Q: What surface of the target does this nanobody cover?

A: It covers a largely hydrophobic patch on a Nudix hydrolase domain-containing protein, spanning several strands, a helix and the C-terminal tail. All structures and binding outcomes here are computed predictions, not measurements.

Q: The target sequence is: MTEFDIGEFFIHGEARDVAGEFQAVIVLRAKPPLRSLSHHQVARDRWFKTAELAEAAAREAALALKQAVDQGALEP

The starting nanobody, our first parent sequence, is: QLQLVESGGGLVQAGGSMRLSCAASRNAILNIVGWHRQAPGKQRELVAKILLEIIYYADSVKGRFTISRDNTKNTVYLQMNSLKVEDTAVYYCAAITISEVREYWGQGTQVTVSS

Modelled complex:
């Protein structure tokens, strides 16, 4: 599992199985002592035939999110 | 598509208070939002941000400024207390949408703190 560090969270991409179709999802997991976990569908206009394809798309989106946070308007 | 509109800026005496608002133009999930400021001749700096449930403040404003969010109104606030002349700047709100991984900025609102 490839995780990216964006300060207060680790983020990664995963596939979500919905009745035999797969969605790409970004997961944000708070670092201790916080214990929050949130899931966010990405690439909403696509469904994917395999979990591998959905996970790859999710990983690309997770990297893009890390880059936006690190290099964008909300960087410290 | 999504627009962020700042309001609430203006002239205030040192020691005073001011509340800035940033409203999203449509119903949107604002999971990653923050306030930046830029004083003349200086680089833009992050003042405060909300990353999901985590709140960050720059050292220069800790204890004086409070960021908050009202998701029912799609609005982010910056309450600024004990204002100093060095807080004078244009304040910008910004957001990143997670589902589209897109960055949005407001137009900015001027805050001027007089001594």
């Amino acid at each position: 599992m490839t995780e990216f560090d964006i300060g207060e969270f680790f983020i990664h991409g995963e596939a979500r199985d919905v009745a035999g179709e797969f969605q790409a999802v970004i997961v944000l997991r708070a670092k201790p002592p916080l214990r929050s976990l949130s899931h966010h569908q990405v690439a909403r206009d696509r469904w994917f035939k395999t979990a591998e394809l959905a996970e790859a798309a999710a990983r690309e989106a997770a990297l893009a999110l890390k880059q936006a946070v690190d290099q964008g308007a909300l960087e410290p | 598509q999504l627009q962020l509109v700042e309001s609430g800026g203006g002239l205030v005496q040192a020691g005073g208070s001011m509340r800035l608002s940033c409203a999203a133009s449509r119903n949107a999930i604002l999971n990653i939002v923050g306030w930046h400021r830029q004083a003349p001749g200086k680089q833009r700096e992050l003042v405060a941000k909300i990353l999901l449930e985590i709140i960050y403040y720059a050292d220069s404003v800790k204890g004086r400024f409070t960021i908050s969010r009202d998701n029912t109104k799609n609005t982010v606030y910056l309450q600024m207390n004990s204002l100093k002349v060095e807080d004078t700047a244009v304040y910008y709100c910004a957001a990143i949408t997670i589902s589209e991984v897109r960055e949005y900025w407001g137009q900015g609102t001027q805050v001027t703190v007089s001594s």

Numbering is sequential along each chain, with no antibody scheme, and substitutions are always in the binder. The first round pairs Lys49→Val with Leu52→Tyr in CDR2. Lys49 hydrogen-bonds to the backbone of target Leu74, and Leu52 rests on target Phe9 and Leu28. What happens?

A: Computed binding goes down sharply, and the model cannot place the binder reliably. A lost hydrogen bond or a crowded ring could be responsible.

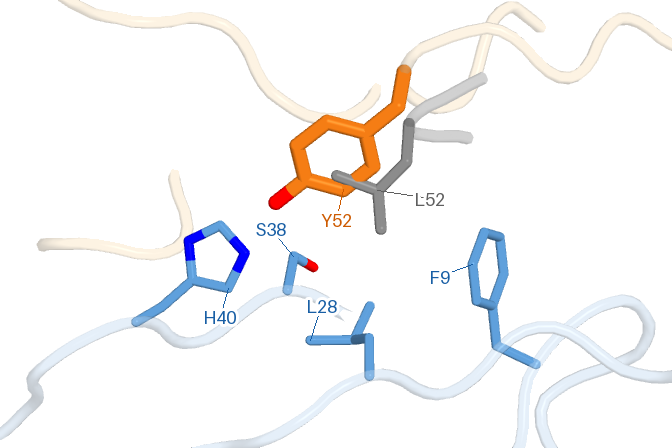
Leu52→Tyr overlaid on the parent pose near target Phe9 and Leu28, with the old side chain gray, the new one orange and target residues blue. In every panel, a dashed line is a polar contact in that particular model; the text counts only contacts that most of the models share.

Q: What about Glu53→Leu? This CDR2 glutamate hydrogen-bonds to target Ser36.

A: It is expected to hurt. The pose is uncertain, but leucine's side chain cannot form that bond, which may explain the loss.

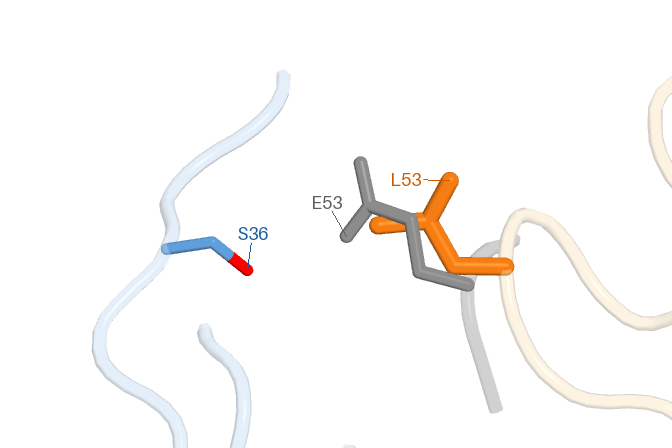
Glu53→Leu beside target Ser36.

Q: Next come Gly34→Leu in CDR1, and Ile98→Ser and Val101→Phe in CDR3. Gly34 grazes target Leu74, Ile98 meets target Leu28, His40 and Leu65, and Val101 lies against target Ala64 and Leu65.

A: The variant is predicted to bind far worse, with no dependable pose. Serine probably sacrifices hydrophobic contact, while the larger residues may clash.

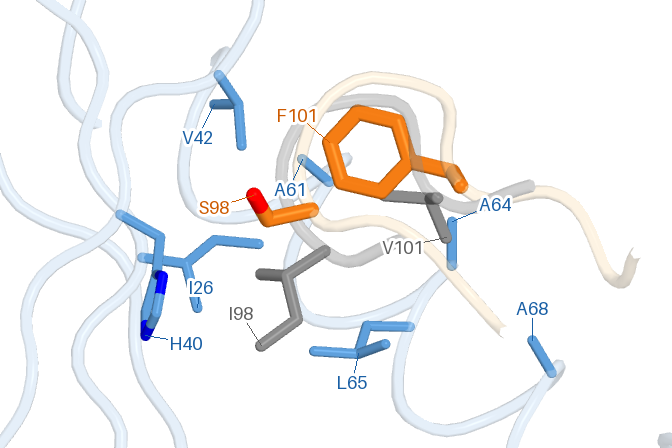
Val101→Phe and Ile98→Ser overlaid on the parent pose near target His40, Ala64 and Leu65.

Q: And Val101→Leu alone, against those same helix residues?

A: Computed binding drops steeply, again without a settled pose. Even one extra carbon, with different branching, seems to fit poorly here.

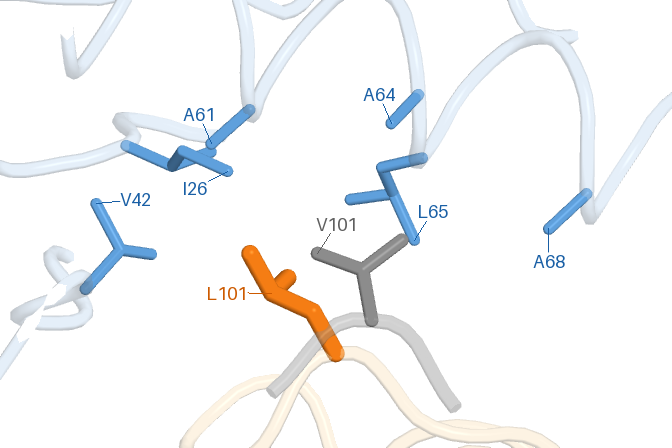
Val101→Leu overlaid on the parent pose near target Ala64 and Leu65.

Q: How about Leu52→Trp, over target Phe9 and Leu28, with Ala94→Met in CDR3, where alanine skims target Ala73 and Leu74?

A: The pair is predicted to impair binding severely. No clear pose emerges, so excess bulk at either site is only a guess.

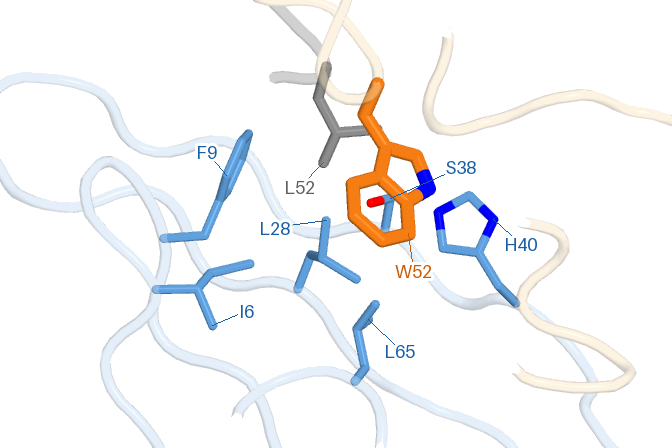
Leu52→Trp near target Phe9, Leu28 and His40.

Q: Take Val33→Trp, Leu51→Phe and Ser99→His, one per CDR. Val33 brushes target Leu74, Leu51 contacts target Ile6 and Phe9, and Ser99 lightly touches target Gln41 through Arg44.

A: These are expected to hurt greatly, and the binder's placement is unresolved. All three add volume, possibly more than the interface accommodates.

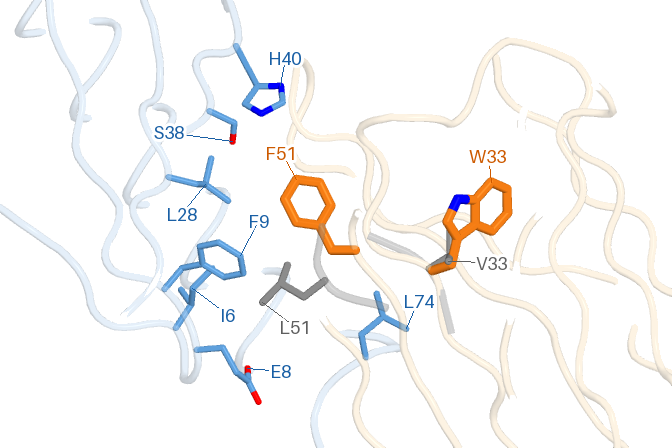
Leu51→Phe and Val33→Trp overlaid on the parent pose near target Ile6, Phe9 and Leu74.

Q: What of Leu51→Ile, Leu52→Glu and Ile54→Val in CDR2? All three original residues touch target Phe9, and Ile54 also reaches target Glu8 and Leu34.

A: Computed binding goes up, making this the parent sequence. Glu52 keeps leucine's contacts and adds hydrogen bonds to target Ser38 and His40. Ile51 trades target Ile6 for Leu74, Val54 releases target Leu34, and binder Lys49 gains a salt bridge to target Glu8. Glutamate plausibly suits this polar edge of the patch, though its contribution is not isolated.

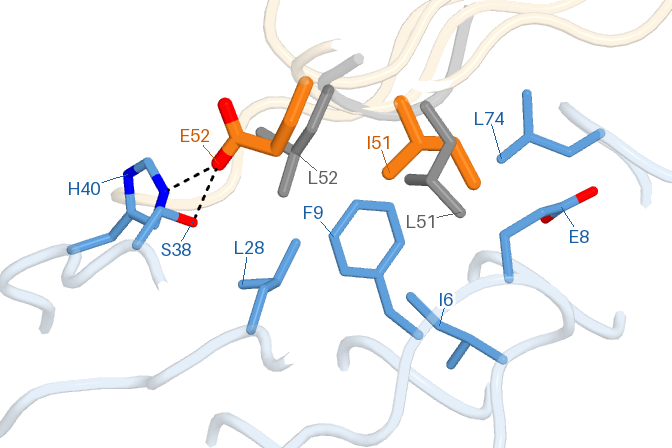
Leu52→Glu and Leu51→Ile near target Phe9, Ser38 and His40.

Q: Ile98 now nestles among target Ile26, Leu28, His40 and Leu65. What does Ile98→Thr do?

A: It is predicted to impair binding. Threonine retains only target His40, probably being too small and polar for the hydrophobic cluster.

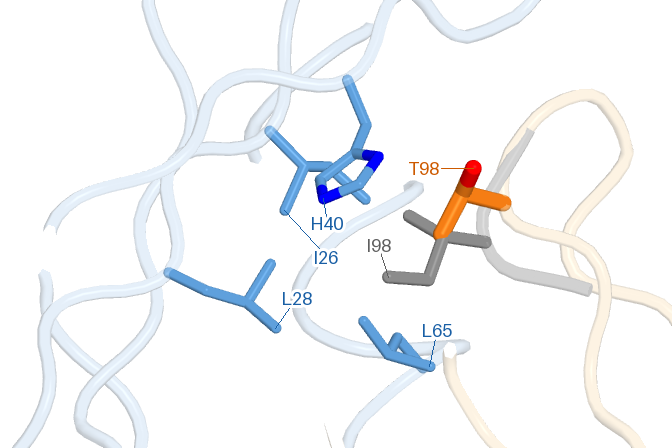
Ile98→Thr among target Ile26, Leu28, His40 and Leu65.

Q: And Gly34→Glu with Tyr56→Phe? Gly34 has faint contact with target Ala73 and Leu74, as does CDR2's Tyr56 with target Glu8.

A: Computed binding goes down. Neither new residue makes much contact, and framework His36 loses its hydrogen bond to the backbone of target Ala73. Glutamate may be nudging the tail aside.

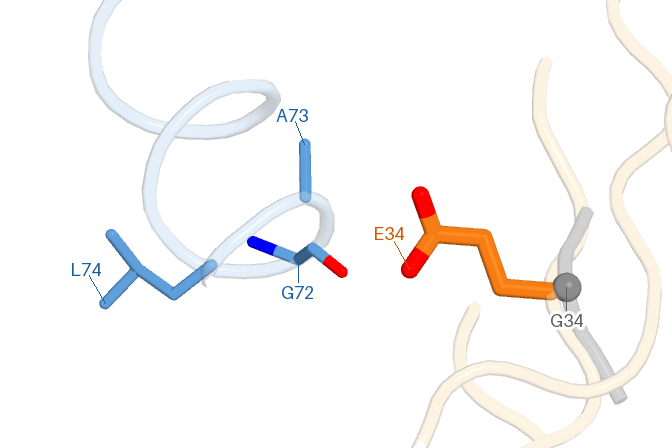
Gly34→Glu beside target Gly72, Ala73 and Leu74.

Q: This round combines Ala94→Tyr and Glu103→Val in CDR3. Both old residues touch target Ala73, and Glu103 hydrogen-bonds to its backbone.

A: Predicted binding stays about level, so the parent sequence stands. Tyr94 finds no lasting partner, while Val103 meets target Ala68. Gains and losses may cancel.

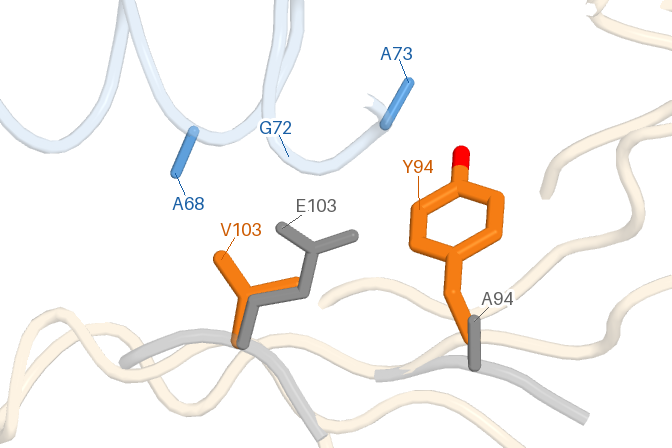
Glu103→Val and Ala94→Tyr near target Ala68, Gly72 and Ala73.

Q: What about Glu103→Leu alone, at that same contact with target Ala73?

A: It is predicted to bind far better and becomes the parent sequence. Leu103 lies against target Gln71 and Gly72, while target Leu74 regains a backbone hydrogen bond from binder Lys49 and contact with binder Ile96. Leucine likely covers the helix end without the cost of burying a charge.

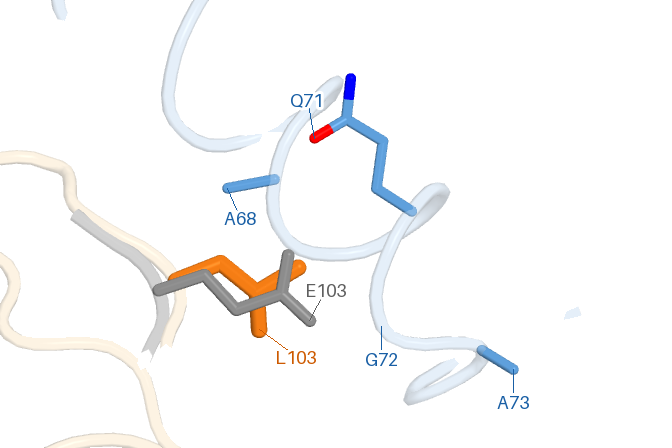
Glu103→Leu near target Gln71, Gly72 and Ala73.

Q: Then Ile51→Leu with Thr97→Val? Ile51 touches target Phe9, and CDR3's Thr97 has no consistent target contact.

A: The pair is expected to help and is carried forward. Leu51 reaches both target Phe9 and Leu28, and binder Val101 gains target Val42, although Glu52 loses its bond to target His40. Leucine's shape may fit better, but Val97, still without a partner, could act indirectly.

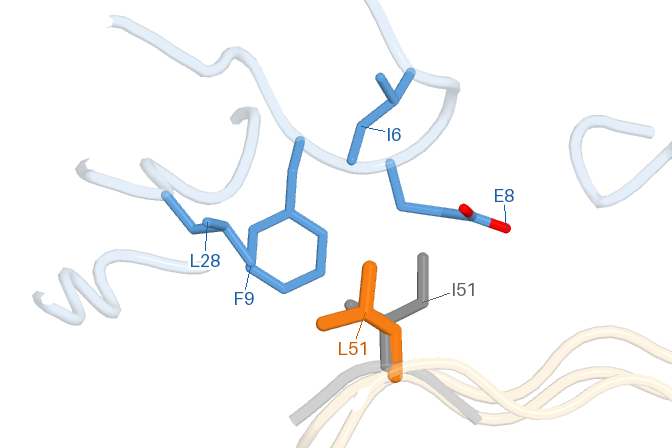
Ile51→Leu near target Phe9 and Leu28.

Q: Consider Lys49→Val, Leu51→Arg and Ala94→Arg. Lys49 links target Glu8 and Leu74, Leu51 covers target Phe9 and Leu28, and Ala94 grazes target Gly72 and Leu74.

A: Computed binding falls sharply, and the pose shifts. Arg51 hydrogen-bonds to target Ser36 and Ser38, but the salt bridge disappears, as do the bonds from binder Lys49 and His36 to the target backbone. Those losses probably outweigh the gains.

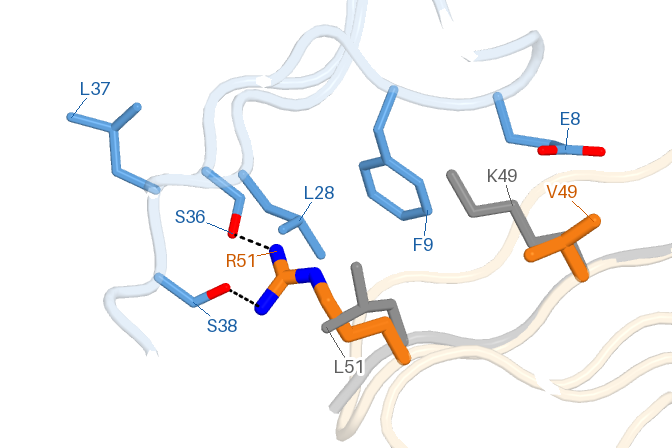
Leu51→Arg and Lys49→Val near target Glu8, Phe9, Ser36 and Ser38, with the parent overlaid on the new pose.

Q: How does Leu103→Ala fare, where leucine covers target Gln71 and Gly72?

A: It is predicted to bind worse. Alanine only brushes target Ala68, suggesting that this position needs nonpolar reach as well as neutrality.

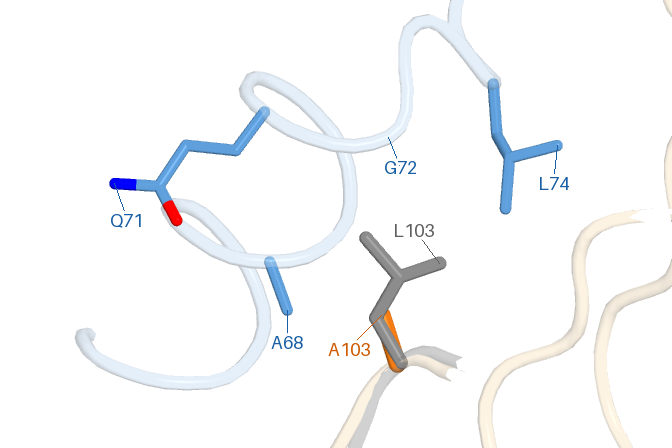
Leu103→Ala near target Ala68, Gln71 and Gly72.

Q: And Ile96→Asn? This CDR3 isoleucine sits among target Leu65, Ala68, Val69 and Leu74.

A: The substitution is expected to hurt badly. Asparagine keeps only target Val69, and binder Ile32 and Leu46 lose target Leu74. An amide seems ill suited to this hydrophobic junction of helix and tail.

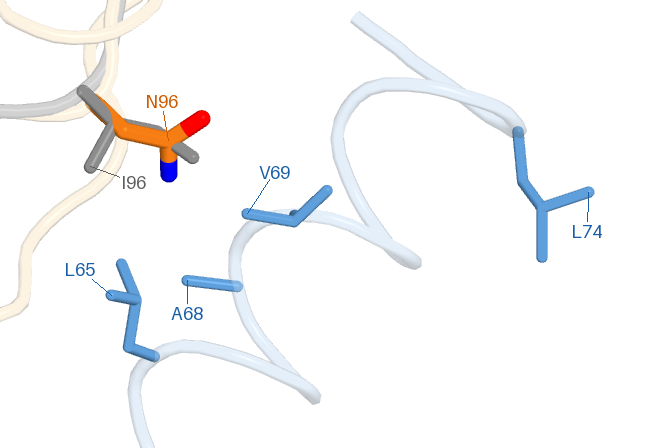
Ile96→Asn among target Leu65, Ala68, Val69 and Leu74.

Q: What follows from Gly34→Thr, Leu51→His and Ser99→Pro? Gly34 skims target Leu74, Leu51 rests on target Phe9 and Leu28, and Ser99 skirts target Gln41 through Arg44.

A: Computed binding goes far down. Thr34 contacts target Leu74 and Pro99 target Arg44, but His51 loses target Leu28, and binder His36 loses its bonds to the target backbone. A displaced tail or polarity at position 51 could contribute.

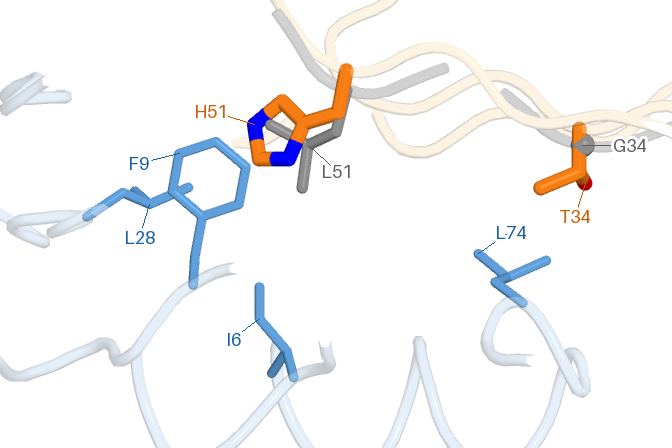
Leu51→His and Gly34→Thr near target Phe9, Leu28 and Leu74.

Q: What about Ile29→Asp in CDR1, where isoleucine has no stable target contact?

A: Predicted binding is essentially unchanged, and the substitution is not kept. Binder Glu52 gains a hydrogen bond to target Ser36, but Asp29 stays off the interface, presumably why it matters little.

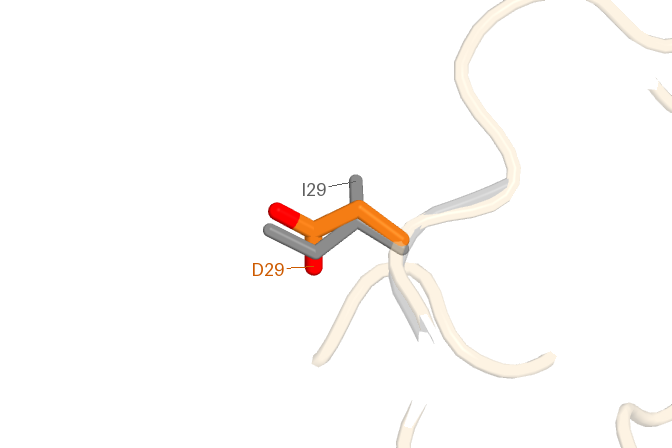
Ile29→Asp, with no target residue close enough to draw.

Q: Which design comes out best overall?

A: The one carrying Leu52→Glu, Ile54→Val, Thr97→Val and Glu103→Leu, with position 51 back at leucine. It is predicted to bind far better than the start, with a confidently modelled interface.

Its sequence is: QLQLVESGGGLVQAGGSMRLSCAASRNAILNIVGWHRQAPGKQRELVAKILEEVIYYADSVKGRFTISRDNTKNTVYLQMNSLKVEDTAVYYCAAIVISEVRLYWGQGTQVTVSS

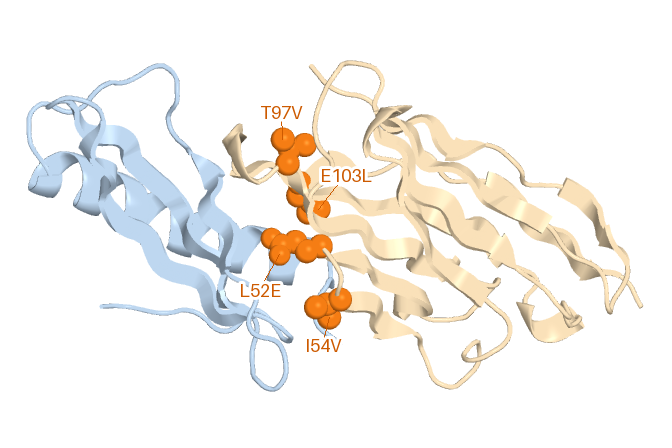
The final complex, with the target pale blue, the binder pale orange and side chains that differ from the start as orange spheres.

Q: So what does this target want from a binder?

A: The predictions favor well-fitted aliphatic side chains: Ile96 between helix and tail, Ile98 between strands and helix, compact Val101 against the helix, Leu103 at its end, and Leu51 on target Phe9 and Leu28.

Around these, they favor polar partners: Glu52 for target Ser38, Glu53 for target Ser36, Lys49 for target Glu8 and the Leu74 backbone, and His36 for the backbone of target Gly72 and Ala73.

They disfavor polar replacements at binder positions 96 and 98, enlarging 101, shrinking 103 to alanine, and leucine at 53. Aromatic rings at 51 or 52, side chains at 34 and loss of Lys49 also look unfavorable, though that evidence comes only from combined substitutions.